The binder covered a patch on the N-terminal domain of a prophage tail fiber protein from Serratia marcescens. Hydrophobic side chains from the target's strands and a short helix lined the middle, with a proline- and tyrosine-bearing loop and several charges around the rim. All structures and binding effects here are computed estimates, and none has been tested experimentally.

Target sequence: MTLISGVLKGPYGDSRSGVTITMRSMKTSSTVLNLAKSQSVTDDAGRYSLNIEPGAYEVIVSVYGAQPERVGTIEVYTDSLPGTLNDFLRRPG

Starting binder: NNSGLMSRSEIKAELRRMLDERGVPYDANSPAFDAIVIKMQLLYGDDVSEADMVEAIKELVAEQ

The predicted pose of the binder on its target:
Amino acid sequence: MTLISGVLKGPYGDSRSGVTITMRSMKTSSTVLNLAKSQSVTDDAGRYSLNIEPGAYEVIVSVYGAQPERVGTIEVYTDSLPGTLNDFLRRPG
Amino acid sequence: NNSGLMSRSEIKAELRRMLDERGVPYDANSPAFDAIVIKMQLLYGDDVSEADMVEAIKELVAEQ
Repeated sequence: MTLISGVLKGPYGDSRSGVTITMRSMKTSSTVLNLAKSQSVTDDAGRYSLNIEPGAYEVIVSVYGAQPERVGTIEVYTDSLPGTLNDFLRRPG
Repeated sequence: NNSGLMSRSEIKAELRRMLDERGVPYDANSPAFDAIVIKMQLLYGDDVSEADMVEAIKELVAEQ
């Protein structure tokens, strides 16, 4: 598993608490829907933390009062180093 | 050191593109707008300064 963690901040450096980050496995096309999904809700400091198995994931952000927002996709490899969600989103390979 | 920072003009253009793509009104107080700001911060990380994001938001809202 690879640790993906960091802090969500508002434009004035304020913490963004209560934001849900969802990693949805992209290999779930079987008739038995065992969607491997991992979620983290940001804490009072805006901190998120997810332990992710190797695979390809769709990243979704949910803010209360809005529909979920698709951010992008990431790939996690067996030799991936821990990092922020941005580190993984900016690395297309 | 992140000398590859996005300019305010680039931040504004990208934010406008994302808002328009999703059909989100330019209302900085709405949760839908906030979700797009979070998306930009996640995609671009430290390349987007907080001060320039604030100014880009102000400019977009004022253009309404």

The binder's second helix supplied most of the contacts. Mutations always refer to the binder, and the starting design served as the first lead.

## Round 1: G45H/E50S

Loop residue Gly45 grazed target Asn86, while Glu50 in helix 3 lay against target Pro11 and hydrogen-bonded to the Gly13 backbone. The modelled interface deteriorated sharply, and the pair was dropped. No reliable binding pose emerged, so neither mutation could be singled out.

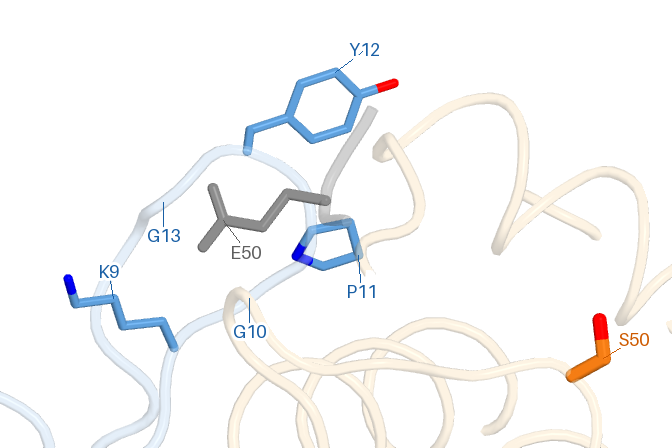
E50S overlaid on the earlier pose near target Pro11 and Gly13, with the old side chain gray, the new one orange and target residues blue. Only one of the repeated predictions is pictured each time, with dashes for its possible hydrogen bonds; the discussion ignores those that don't recur across predictions.

## Round 2: N29D

Asn29, in the loop before helix 2, had no lasting target contact. Predicted affinity was essentially unchanged, so the lead stayed. Asp29 also remained clear of the target, and binder Glu50 lost its contacts at no evident cost.

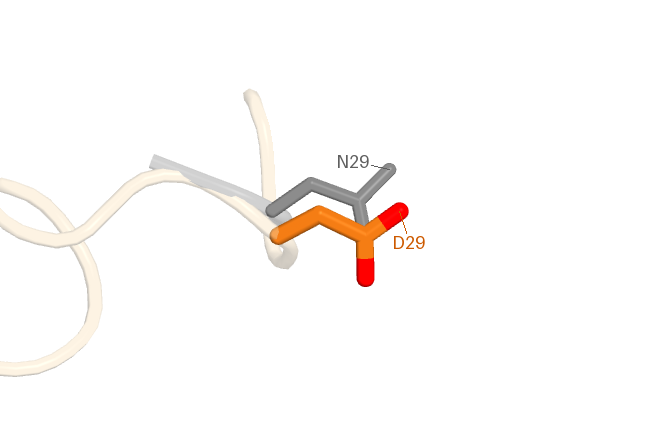
N29D, with no target residue close enough to draw.

## Round 3: L5S/I57A

Leu5, near the N-terminus, was off the interface, and Ile57 in helix 3 brushed target Pro11. The variant underperformed in silico and was discarded. Both positions kept similar contacts, although others shifted. Removing two large hydrophobic side chains may have loosened the binder's own core.

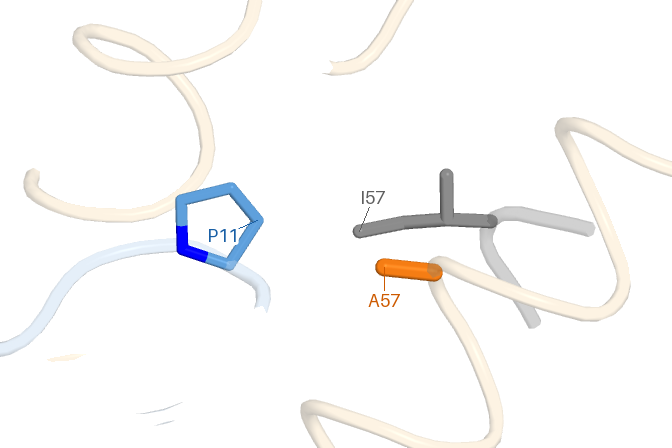
I57A beside target Pro11.

## Round 4: E50D

This mutation shortened the acidic side chain touching target Pro11 and Gly13. Predicted affinity was higher, and the variant became the current lead. Asp50 kept the Pro11 contact but lost the backbone hydrogen bond, so the contacts alone did not explain the gain.

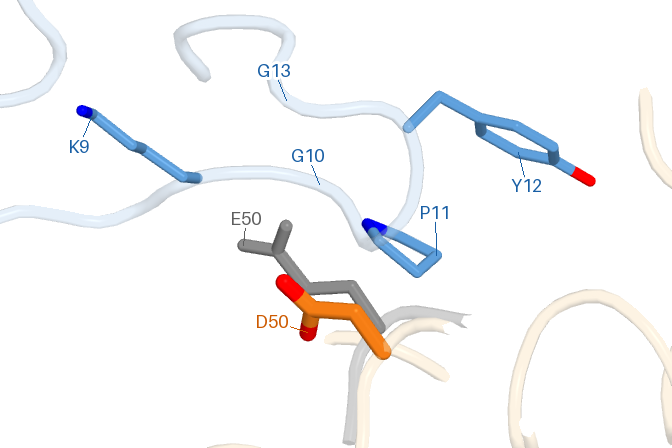
E50D beside the target loop from Lys9 to Gly13.

## Round 5: A35I/I38L/D50G

In helix 2, Ala35 touched target Val63, and Ile38 met Arg16, Val19 and Val61. Binder Asp50 rested on Pro11. By the model, this variant was less likely to bind, and it was set aside.

Ile35 added target Val61, Ser62 and Glu69, but Leu38 exchanged Arg16 and Val61 for Leu8, and Gly50 lost touch. Those losses, or glycine's flexibility within a helix, may have outweighed the added coverage.

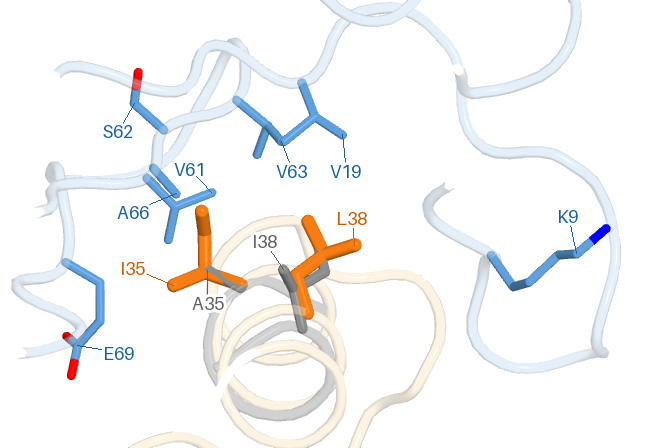
I38L and A35I among target Val19, Val61, Val63 and Glu69.

## Round 6: P31L/A35M/K39A

Along helix 2, Pro31 sat against target Gly65 and Ala35 against Val63. Lys39 touched Val71, formed a salt bridge with Glu69 and hydrogen-bonded to the Arg70 backbone. These mutations were predicted to destabilize the complex severely and were rejected.

Met35 spread across target Val61, Ser62, Val63, Ala66 and Glu69, but Leu31 and Ala39 only skimmed the surface. Losing the lysine's charge pairing and hydrogen bond was a plausible cause.

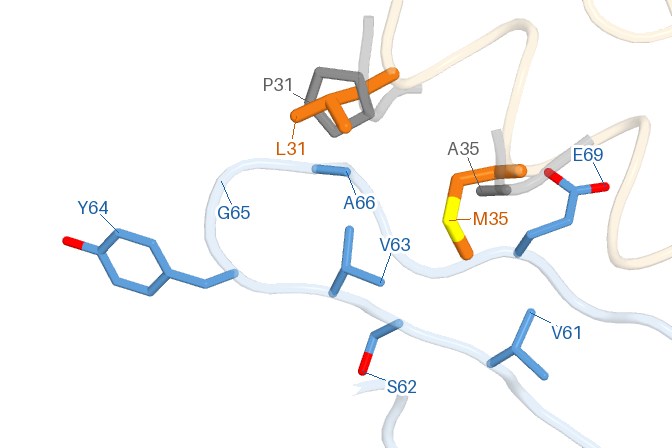
A35M and P31L near the target stretch from Val61 to Ala66.

## Round 7: V37A/L42Q

Both residues belonged to helix 2: Val37 contacted target Pro11, while Leu42 nestled among Leu8, Val71 and Leu85 and made a backbone hydrogen bond to Asn86. Predicted affinity was far lower, leaving the current lead in place. The model found no dependable pose. A polar amide probably suited that oily pocket poorly, though trimming Val37 may also have mattered.

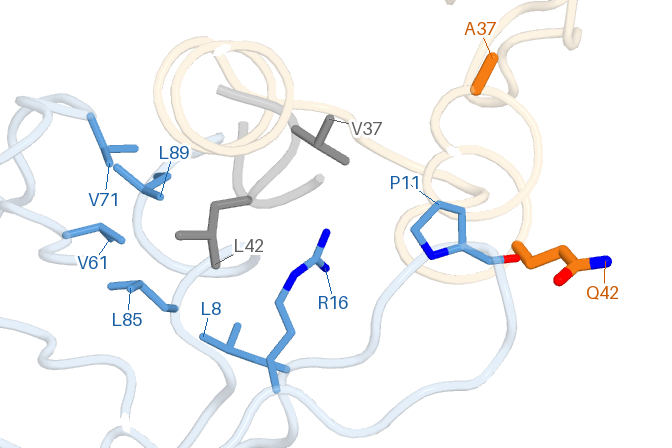
L42Q and V37A overlaid on the earlier pose near target Leu8, Pro11, Val71 and Leu85.

## Round 8: M53V

Met53 in helix 3 leaned on target Pro11. The variant performed about level with the current lead in silico and was not kept. Val53 still reached the proline, suggesting that a smaller hydrophobic side chain sufficed.

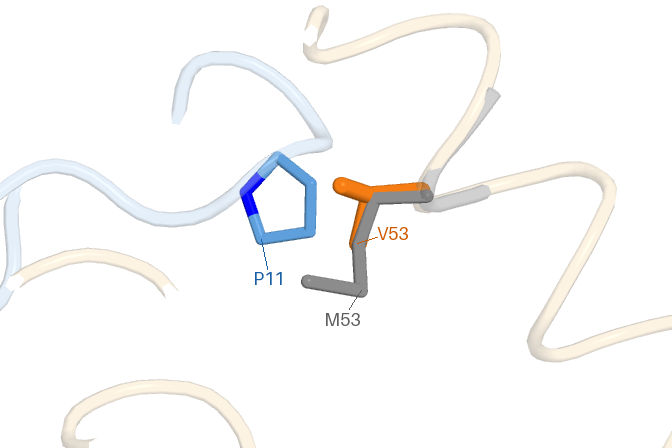
M53V next to target Pro11.

## Round 9: A35L/L43F/D50M

Ala35 touched target Val63 and Asp50 touched Pro11. Leu43, late in helix 2, met Val71 and made a backbone hydrogen bond to Asn86. The modelled interface held roughly steady, and the lead was retained.

Leu35 extended over target Val61, Ser62, Val63, Pro68 and Glu69. Phe43 kept its hydrogen bond but lost Val71, and Met50 moved to Lys9. Gains and losses may have cancelled.

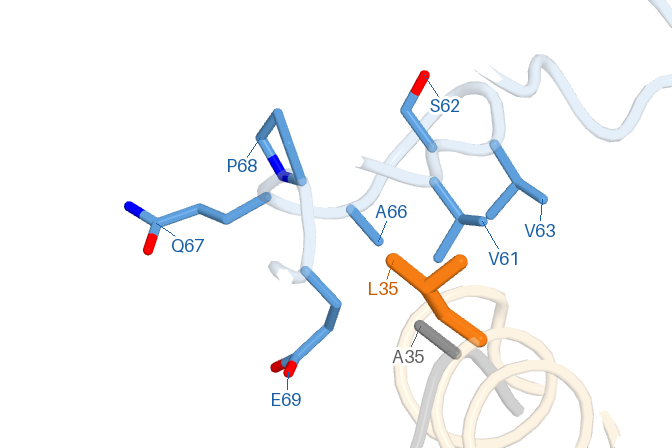
A35L against target Val61, Val63, Pro68 and Glu69.

## Round 10: R22N/Q41E/M53L

Arg22 in helix 1 paired with target Glu69 and hydrogen-bonded to the Pro68 backbone. Gln41 in helix 2 bonded to the Lys9 backbone, and Met53 touched Pro11. The model judged this variant much less likely to bind, so it went no further.

No trustworthy pose remained to inspect. Asparagine lacks arginine's charge and reach, and glutamate cannot donate glutamine's side-chain hydrogen bond, so either could have contributed.

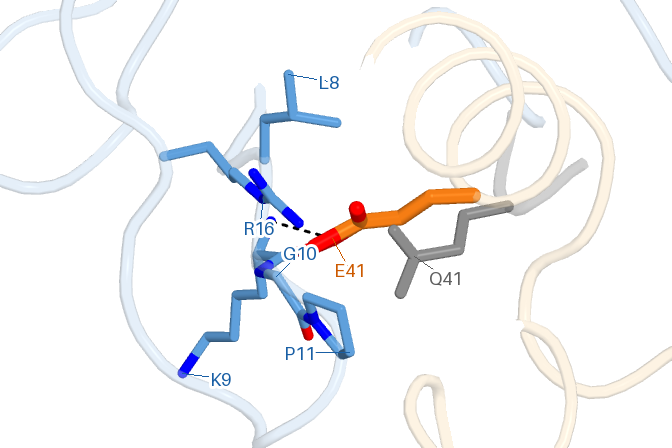
Q41E near target Leu8, Lys9 and Arg16.

## Round 11: D34F/I38V/M40F

In helix 2, Asp34 formed a salt bridge with target Arg16, Ile38 contacted Arg16, Val19 and Val61, and Met40 was uninvolved. The variant underperformed badly in silico and was abandoned.

Phe34 lay against target Arg16, Val19 and Val63 but could not pair with the charge. Val38 traded Arg16 for Leu8, and Phe40 stayed off the target. The lost salt bridge may have hurt, as may a new close approach between binder Asp46 and target Asp87.

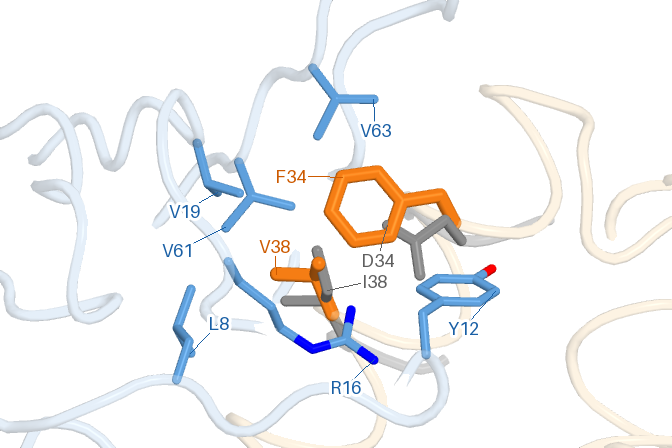
I38V and D34F near target Arg16, Val19, Val61 and Val63.

## Round 12: R22Q/Y44F

Arg22 engaged target Glu69 and the Pro68 backbone, while Tyr44, late in helix 2, lightly touched Asn86. Predicted affinity was lower, and neither mutation was adopted. Gln22 still met Glu69 but lost the salt bridge and hydrogen bond. Phe44 behaved much like tyrosine, making the arginine's removal the likelier cause.

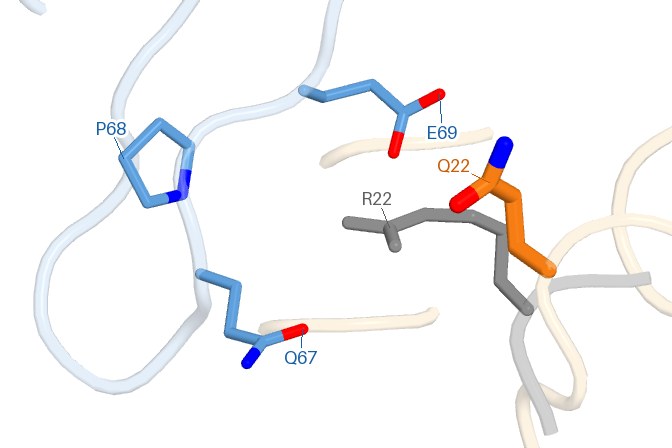
R22Q beside target Pro68 and Glu69.

## Round 13: K39N

Lys39 linked helix 2 to target Glu69, Arg70 and Val71. The modelled interface deteriorated markedly, so lysine stayed. Asn39 still contacted all of them, but a neutral hydrogen bond replaced the Glu69 salt bridge, and binder Ile38 lost target Val61. Together with round 6, this suggested that the site needed a long, positively charged side chain.

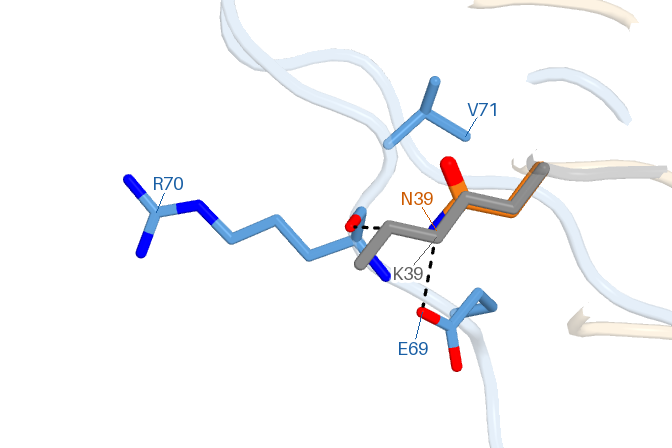
K39N beside target Glu69, Arg70 and Val71.

## Round 14: N2P/A35L

Asn2, at the N-terminus, had no persistent target contact, and Ala35 reached only target Val63. The pair was predicted to stabilize the complex and became the current lead.

Pro2 stayed off the interface, while Leu35 covered target Val61, Ser62, Val63, Pro68 and Glu69. Binder Ala28 and Asn29 also engaged Tyr12, although Asp50 and Met53 left Pro11. Fuller packing by leucine was the likely benefit, but it was never tested alone.

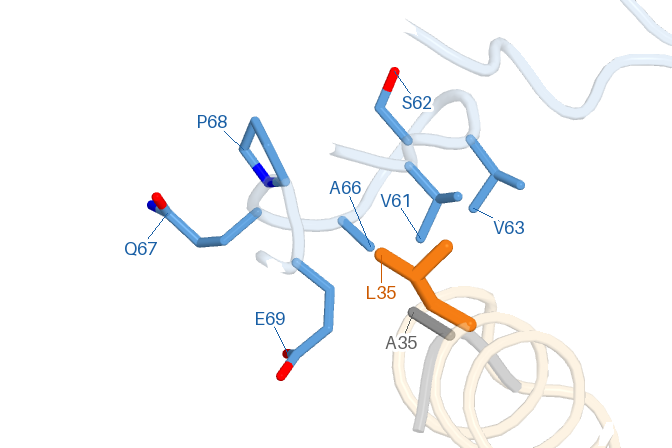
A35L among target Val61, Ser62, Val63, Pro68 and Glu69.

## Round 15: V24I/L35A

Loop residue Val24 sat away from the target, while Leu35 covered the patch around target Val63. Predicted affinity fell steeply, and the current lead was kept. No credible pose was found. This fitted a role for leucine's bulk, but earlier leads had managed with alanine, so Ile24 may have shared the blame.

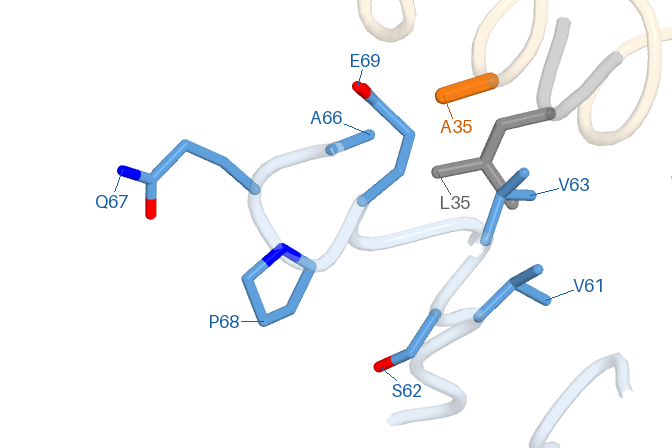
L35A facing target Val61, Val63 and Glu69.

## Round 16: A28P/P31Y/D47E

Loop residue Ala28 touched target Pro11 and Tyr12, Pro31 met Gly65, and Asp47, in the loop after helix 2, paired with Arg90. This variant outperformed the current lead in silico and replaced it.

Pro28 and Glu47 preserved those contacts, while Tyr31 added target Tyr64. Elsewhere, binder Leu42 gained target Val61. Aromatic packing or a stiffer loop could have helped, though the mutations were not separated.

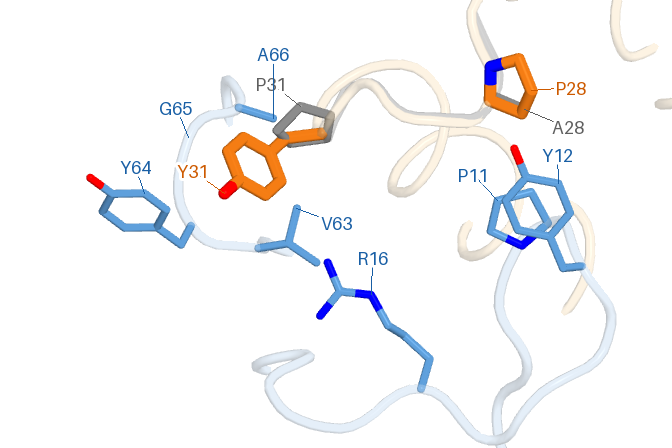
P31Y and A28P near target Pro11, Tyr12, Tyr64 and Gly65.

## The resulting design

The round 16 design was the best overall, carrying N2P/A28P/P31Y/A35L/D47E/E50D. It far outperformed the start in silico, with a confidently modelled interface.

Final binder: NPSGLMSRSEIKAELRRMLDERGVPYDPNSYAFDLIVIKMQLLYGDEVSDADMVEAIKELVAEQ

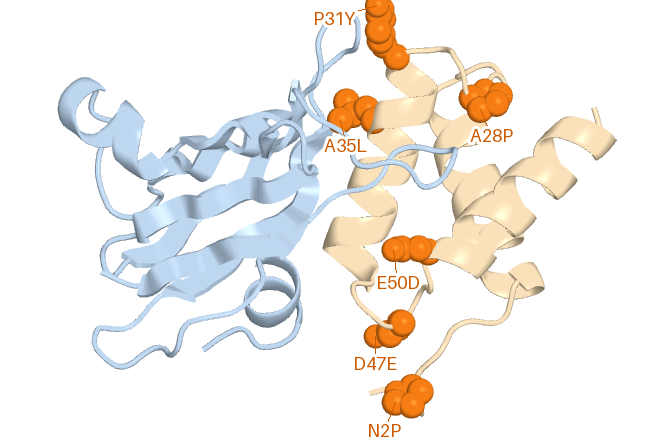
The final complex, with the target pale blue, the binder pale orange and side chains that differ from the start as orange spheres.

## What this target wants

The predictions favored an aliphatic center on helix 2: binder Leu35 over target Val61 and Val63, Ile38 against Leu8 and Val19, and Leu42 and Leu43 around Val71. Complementary charges framed it, with binder Lys39 and Arg22 at target Glu69, Asp34 at Arg16, and an acid at position 47 facing Arg90. Binder Gln41 supplied a hydrogen bond to the target's Lys9 backbone.

At the edges, the favored design placed binder Tyr31 against target Tyr64, and Pro28, Phe33 and Val37 against Pro11. Aspartate was preferred over glutamate at position 50, for unclear reasons.

The clearest predicted warning was against replacing Lys39 with a shorter, neutral residue. Evidence from combined mutations also argued against removing the charge at 22 or 34, making 42 polar, or shrinking hydrophobic residues that may support the binder's fold.